The target was glutathione peroxidase from Caldimonas brevitalea.

Target sequence: MPDRLSIDPKSPHHIAAVFQHEVAIRFNGKERFDVEEYCISEGWIRVPAGKTLDRKGKPLMIKLKGKVEASYK

Starting nanobody, numbered sequentially along the chain: QVQLQESGGGLVQPGGSLRLSCAASGDTVSDYTLGWYRQSPGKQRELVATILSSGGTDHVYSVKGRFTISRENAKNAWYLQMNSLKPEDTGVYYCHAVRFGRAGSWGQGTQVTVSS

Folding the sequences together gives this model.
């Protein structure tokens, strides 16, 4: 699994070949489905902060620090 | 597994407009990253526009200002409004949905032809 991966096709961390497979992300032992980007070595996931919008009217993104695991199913 | 069906393609004159629709079934797409891609003869499939589950949108430079991606989660669908169409926009347009923890999916494609 890549150390860093983004679901966003425009991101420099997007790897299209990886998404040909079903990819599971676990954060602190629990599978998450709302991840937009992760980094295993730095130990974070980037997720939407619920309904909160930034100053440009886009969903606010937050980093959650913790243990990140990524695997193919 | 989510299944996708495109509609709205066709033949249009330069300067015209089309609205593509993608209807999803088998899963709810509100948590998916959704997109439109296109493939011209002899070329690789290329991204046209994407809309993240967070609501962030992005369009490739060649269509910016002319095409607009949108999603309608209540109808489990998303769209590509294409204005000011040019012959170079001709191709097969595919909708795409991907999410962590689910198998991603492609539609079958809809032909868009822009010709005099």

All structures and binding outcomes here are computed predictions, and none was checked by experiment.

## Step 1: positions 100 and 103

Swapping F to L at position 100 and A to G at position 103, both in the binder's CDR3, weakened predicted binding relative to the starting design. Binder F100 had sat among target L5, I7, F19, V23, I25 and V35, while binder A103 only grazed target E22. The variant could not be placed reliably. Leucine may have underfilled that hydrophobic pocket, though the swaps were not separated.

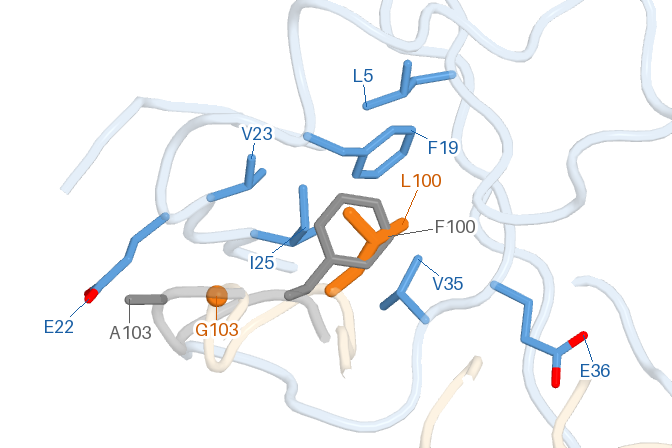
F to L at position 100 and A to G at position 103 near target F19, E22 and V23, with old side chains gray, new ones orange and target residues blue. The close-ups each come from a single predicted structure, whose polar contacts are dashed; a bond that most other predictions lack is treated as absent in the text.

## Step 2: position 98

V to G at position 98 in CDR3 impaired predicted binding. The valine had rested against target I7 and F19, and without it the model found no dependable arrangement. Glycine probably cost both hydrophobic contact and loop rigidity.

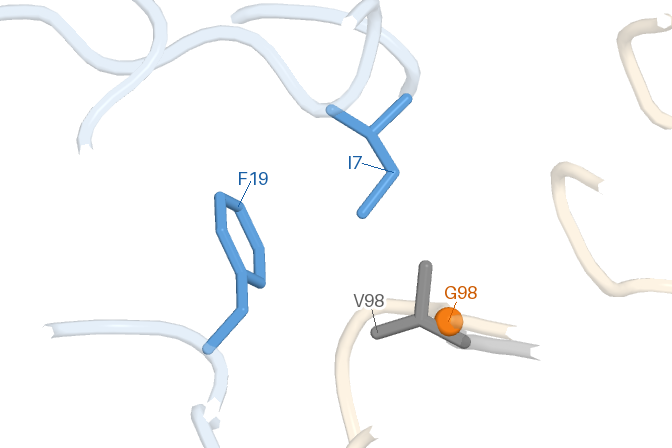
V to G at position 98, beside target I7 and F19.

## Step 3: position 53

With S to G at position 53 in CDR2, computed affinity exceeded that of the starting design. The serine had only brushed target E36 and the glycine made no lasting contact, so the contacts did not explain the gain. This variant became the working design.

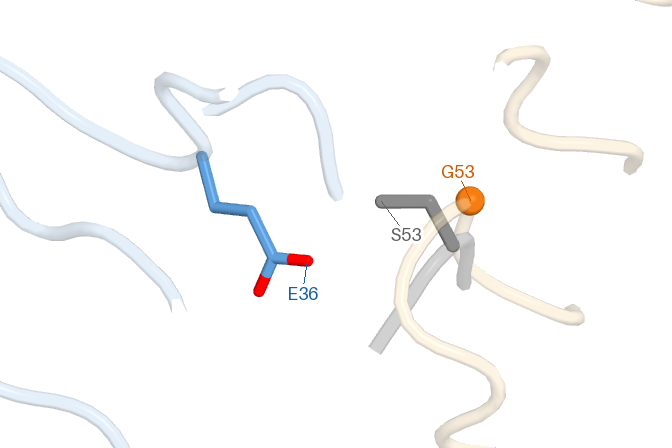
S to G at position 53, near target E36.

## Step 4: positions 52 and 54

For L to N at position 52 and S to G at position 54, both in CDR2, the prediction was a large loss of binding. The leucine's contact with target D8 disappeared, as did the serine's hydrogen bond to target E36 and its packing against P48 and P59. Both replacements merely skimmed the surface, suggesting that this loop needed more bulk.

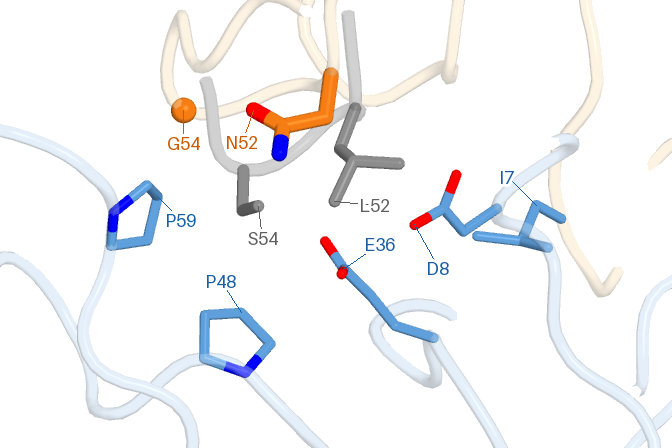
L to N at position 52 and S to G at position 54, with target D8, E36, P48 and P59.

## Step 5: positions 50 and 52

In simulations, T to I at position 50 and L to F at position 52, both in CDR2, gave more favorable predicted binding than the working design. Isoleucine touched target P9 just as threonine had. Phenylalanine kept target D8 and also reached I7 and E36, making its broad ring the likelier contributor. Both swaps were carried forward.

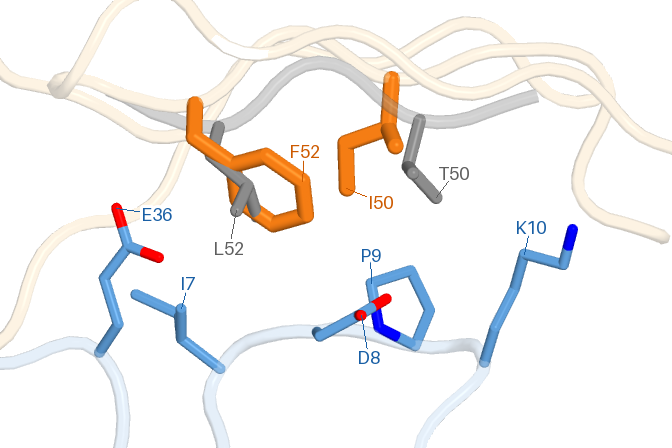
T to I at position 50 and L to F at position 52, with target I7, D8, P9 and E36.

## Step 6: positions 54, 98 and 104

With S to D at position 54, V to R at position 98 and G to F at position 104, predicted binding trailed the working design by far. No trustworthy pose emerged. Aspartate may have repelled target E36, and arginine brought charge to a hydrophobic site. Phenylalanine may have crowded the backbone hydrogen bond between binder G104, in CDR3, and target F19.

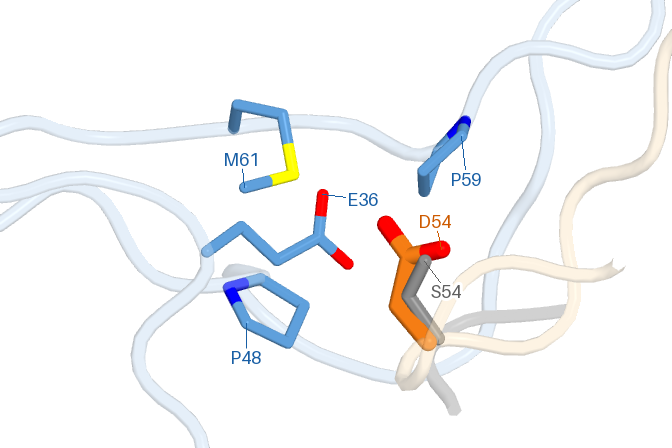
S to D at position 54 near target E36, P48 and P59, with the variant laid onto the earlier design's pose.

## Step 7: positions 98 and 101

Next to the working design, a variant with V to W at position 98 and G to S at position 101 was predicted to bind worse. Tryptophan added target P9, H14 and a hydrogen bond to the I7 backbone. Serine, also in CDR3, kept glycine's backbone bond to target V23 and added E31 and F33. However, binder F52, D58 and R99 each lost packing, perhaps because the large indole shifted the fit.

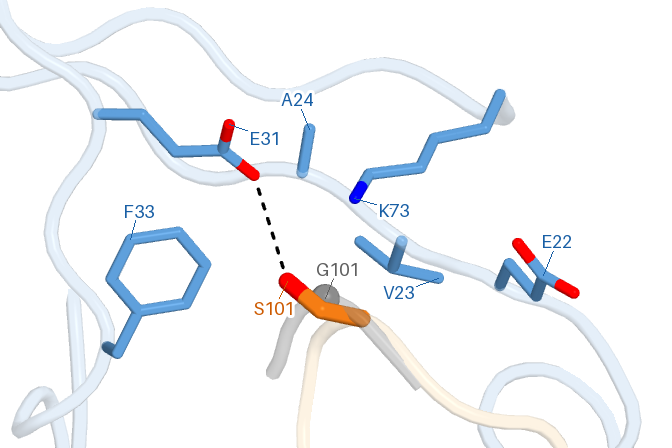
G to S at position 101, with target V23, E31 and F33.

## Step 8: positions 52, 58 and 98

Together, F to T at position 52, D to F at position 58 and V to L at position 98 sharply impaired modelled binding. Threonine gave up the ring's packing and only grazed target E36. Phenylalanine at 58, in CDR2, still touched target K10 but could not form aspartate's salt bridge with it. Leucine kept valine's partners, so the CDR2 swaps were the likelier cause.

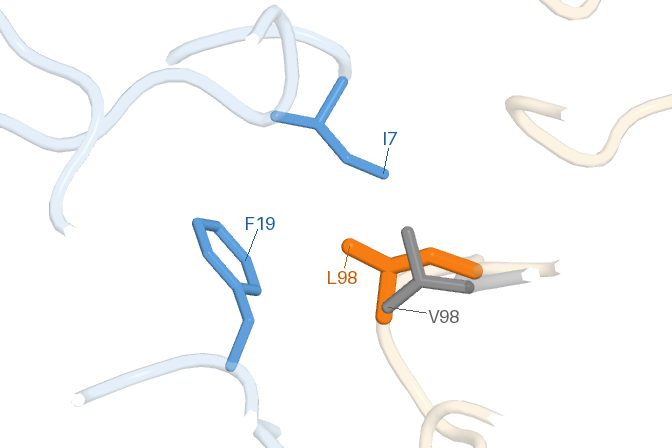
V to L at position 98, beside target I7 and F19.

## Step 9: positions 101 and 104

With G to S at both positions 101 and 104, expected affinity fell below that of the working design. Both backbone bonds survived. Binder S101 again reached target E31 and F33, and binder S104 added a hydrogen bond to the target F19 backbone. Only the contact of binder A103 with target H21 was lost, which did little to explain the result.

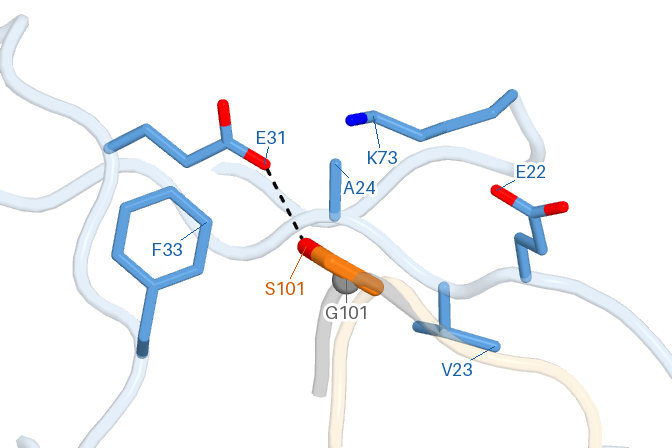
G to S at position 101, near target V23, E31 and F33.

## Step 10: positions 50, 54 and 101

For I to T at position 50, S to I at position 54 and G to S at position 101, the computed result was a gain in binding. Threonine retained target P9, and binder S101 touched target F33. Isoleucine at 54 gave up the bond to target E36 but stayed against P48 and P59, nonpolar rings that suit it.

CDR2 appeared to resettle: binder F52 traded target I7 and E36 for K58 and P59, and binder T57 formed a backbone bond with target G57. All three swaps entered the working design.

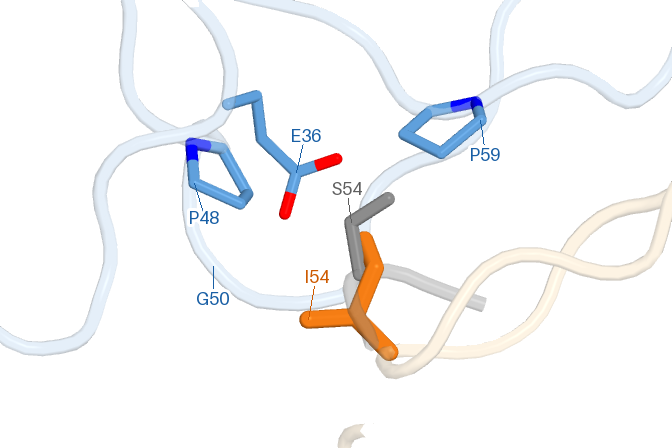
S to I at position 54, with target E36, P48 and P59.

## Step 11: position 100

The variant with F to Y at position 100 was predicted to bind less favorably than the working design. Tyrosine stayed in the hydrophobic pocket but lost target E36 and Y38, which phenylalanine had by then also been touching. Its hydroxyl was probably a poor match for the nonpolar lining.

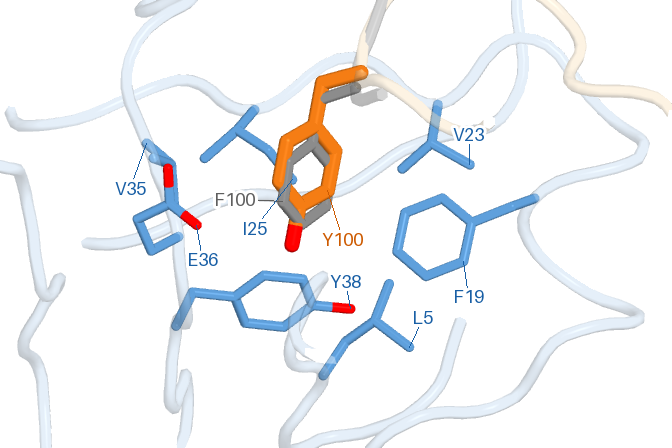
Position 100 changed from F to Y, among target L5, F19, V23, I25, V35, E36 and Y38.

## Step 12: positions 57, 100 and 103

With T to S at position 57, F to W at position 100 and A to G at position 103, modelled binding fell far behind the working design. The backbone bond from binder position 57 to target G57 vanished, and glycine loosened the contact with target H21. Tryptophan lost target E36 but gained F33 and a hydrogen bond to the V35 backbone. It may have been too large, though no swap could be singled out.

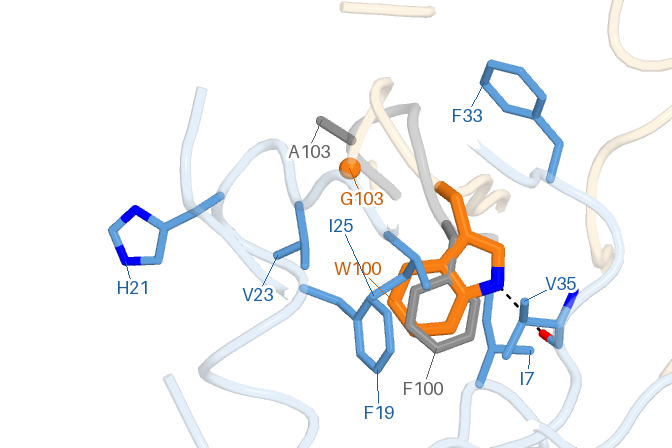
F to W at position 100 and A to G at position 103, with target F19, H21, F33 and V35.

## Step 13: positions 52 and 54

Compared with the working design, F to L at position 52 with I to S at position 54 was predicted to bind far worse. Serine regained the hydrogen bond to target E36, but leucine lost target K58 and P59, and binder T57 lost its backbone bond. The larger pair had apparently held CDR2 against that stretch of the target.

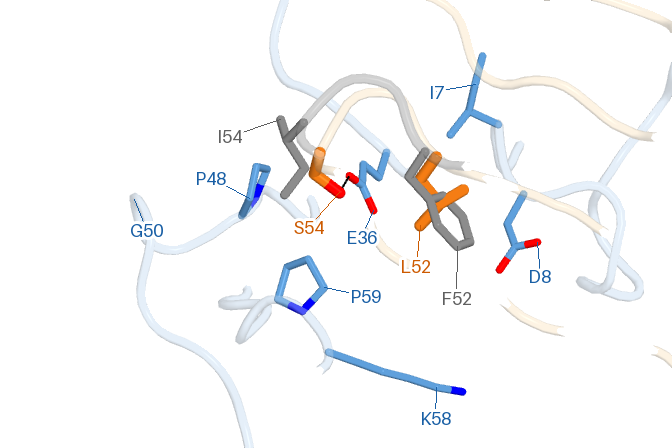
F to L at position 52 and I to S at position 54, with target D8, E36, K58 and P59.

## Step 14: position 104

G to E at position 104 greatly impaired predicted binding. Glutamate lay against target F19 and Q20, but the backbone bond to F19 was gone, and binder F100 lost target E36 and Y38. The long, charged side chain seemed to displace CDR3.

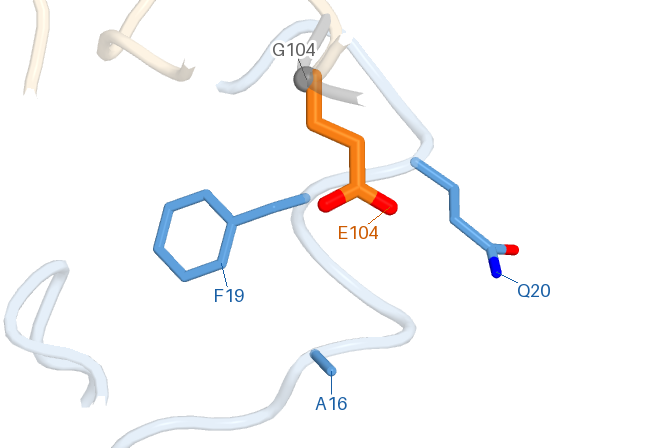
G to E at position 104, beside target A16, F19 and Q20.

## Step 15: positions 58, 98 and 100

With D to P at position 58, V to I at position 98 and F to Y at position 100, computed affinity was far below the working design's. The variant's placement was too uncertain to assign contacts. Proline removed the charge that had paired with target K10 and K58, and isoleucine added bulk beside target I7 and F19. Tyrosine had already been unfavorable alone.

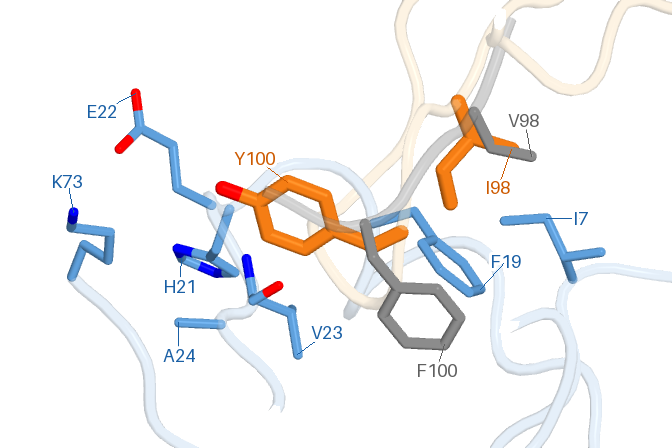
V to I at position 98 and F to Y at position 100 near target I7, F19 and V23, with the variant laid onto the earlier design's pose.

## Step 16: positions 53, 101 and 104

For G to S at position 53, S to H at position 101 and G to S at position 104, the prediction was stronger binding. Histidine kept the bond to target V23 and the contact with F33, added A24 and E31, and hydrogen-bonded to the R32 backbone. Binder S104 kept its backbone bond to target F19 and added another, while binder S53 only brushed target E36. Histidine's polar ring plausibly suited this mixed surface, but its effect was not isolated. All three swaps were kept.

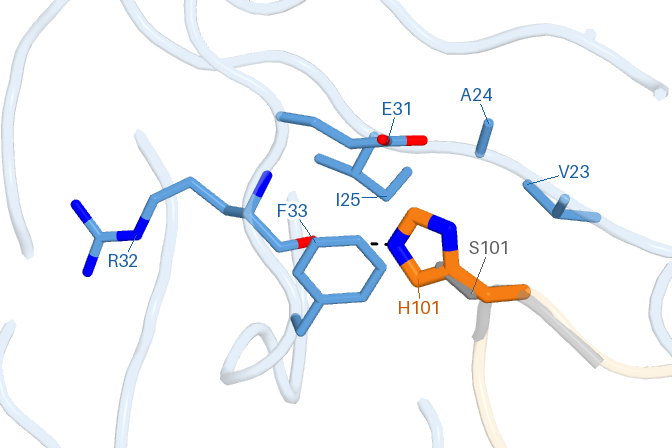
S to H at position 101, with target V23, A24, E31, R32 and F33.

## Step 17: position 52

With F to L at position 52, modelled binding was much less favorable than the working design's. Leucine lost target K58 and P59 and scarcely reached D8, while the bond between binder T57 and target G57 disappeared again. This single swap suggested that the ring braced the rest of CDR2.

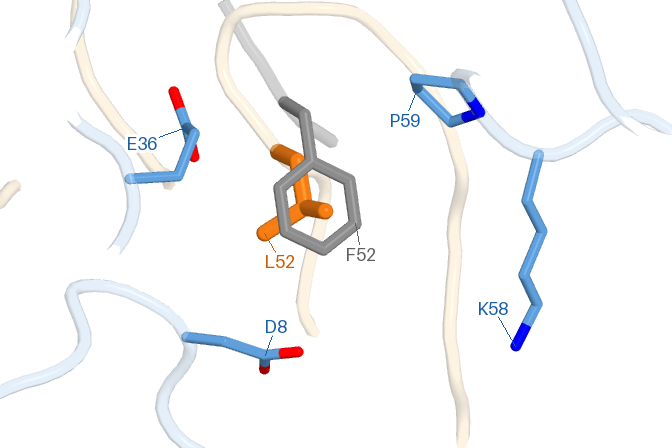
F to L at position 52, with target D8, K58 and P59.

## Step 18: positions 54, 100 and 101

With I to S at position 54, F to P at position 100 and H to G at position 101, predicted binding trailed the working design by a wide margin. Proline touched only target I25 and F33, leaving most of the pocket empty. Glycine kept just the backbone bond to target V23, and serine lost isoleucine's contact with target K51. Both loops thus gave up packing.

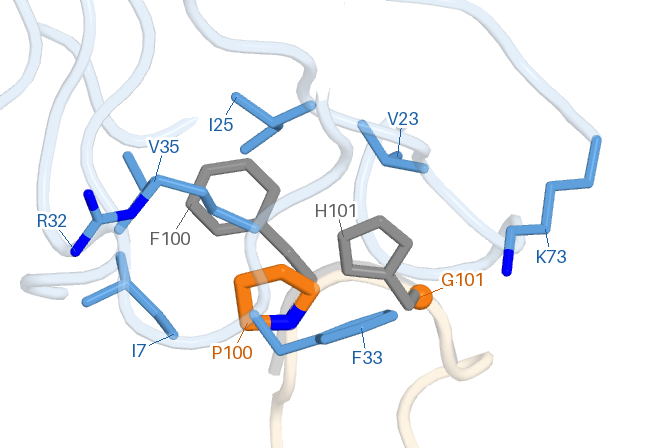
F to P at position 100 and H to G at position 101, with target V23, I25, R32, F33 and V35.

## The final design and what the predictions favored

The best design came from step 16, with a confidently modelled interface and far better predicted binding than the start. Its net swaps were L to F at position 52, S to I at position 54, G to H at position 101 and G to S at position 104.

Final sequence: QVQLQESGGGLVQPGGSLRLSCAASGDTVSDYTLGWYRQSPGKQRELVATIFSIGGTDHVYSVKGRFTISRENAKNAWYLQMNSLKPEDTGVYYCHAVRFHRASSWGQGTQVTVSS

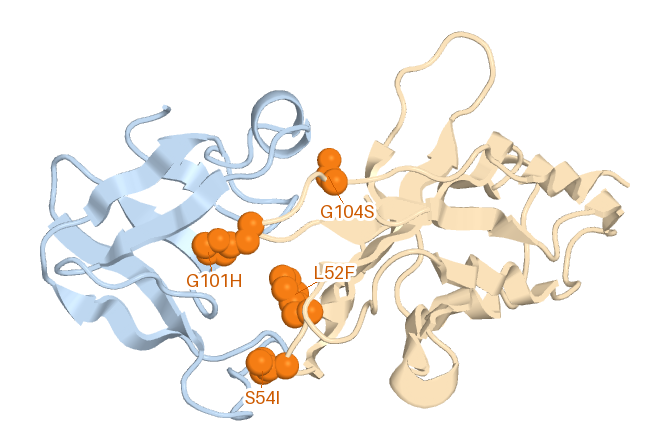
The whole final complex, with the target pale blue, the binder pale orange and side chains that differ from the start as orange spheres.

In CDR3, the predictions favored F100 in the target's hydrophobic pocket, with compact V98 beside target I7 and F19. Every variant that replaced either fared worse, though most carried other swaps too. They also favored backbone bonds from binder 101 and 104 to target V23 and F19, with histidine at 101 and a small residue at 104.

In CDR2, they favored aromatic F52 and hydrophobic I54 around target P59, T57 bonded to target G57, and acidic D58 between target K10 and K58. Binder positions 50 and 53 seemed more tolerant.

The changes to avoid were shrinking binder position 52 or 98, adding a hydroxyl to F100, putting a long side chain at 104 and probably removing the charge at 58. Extra hydrogen bonds alone did not reliably improve predicted binding.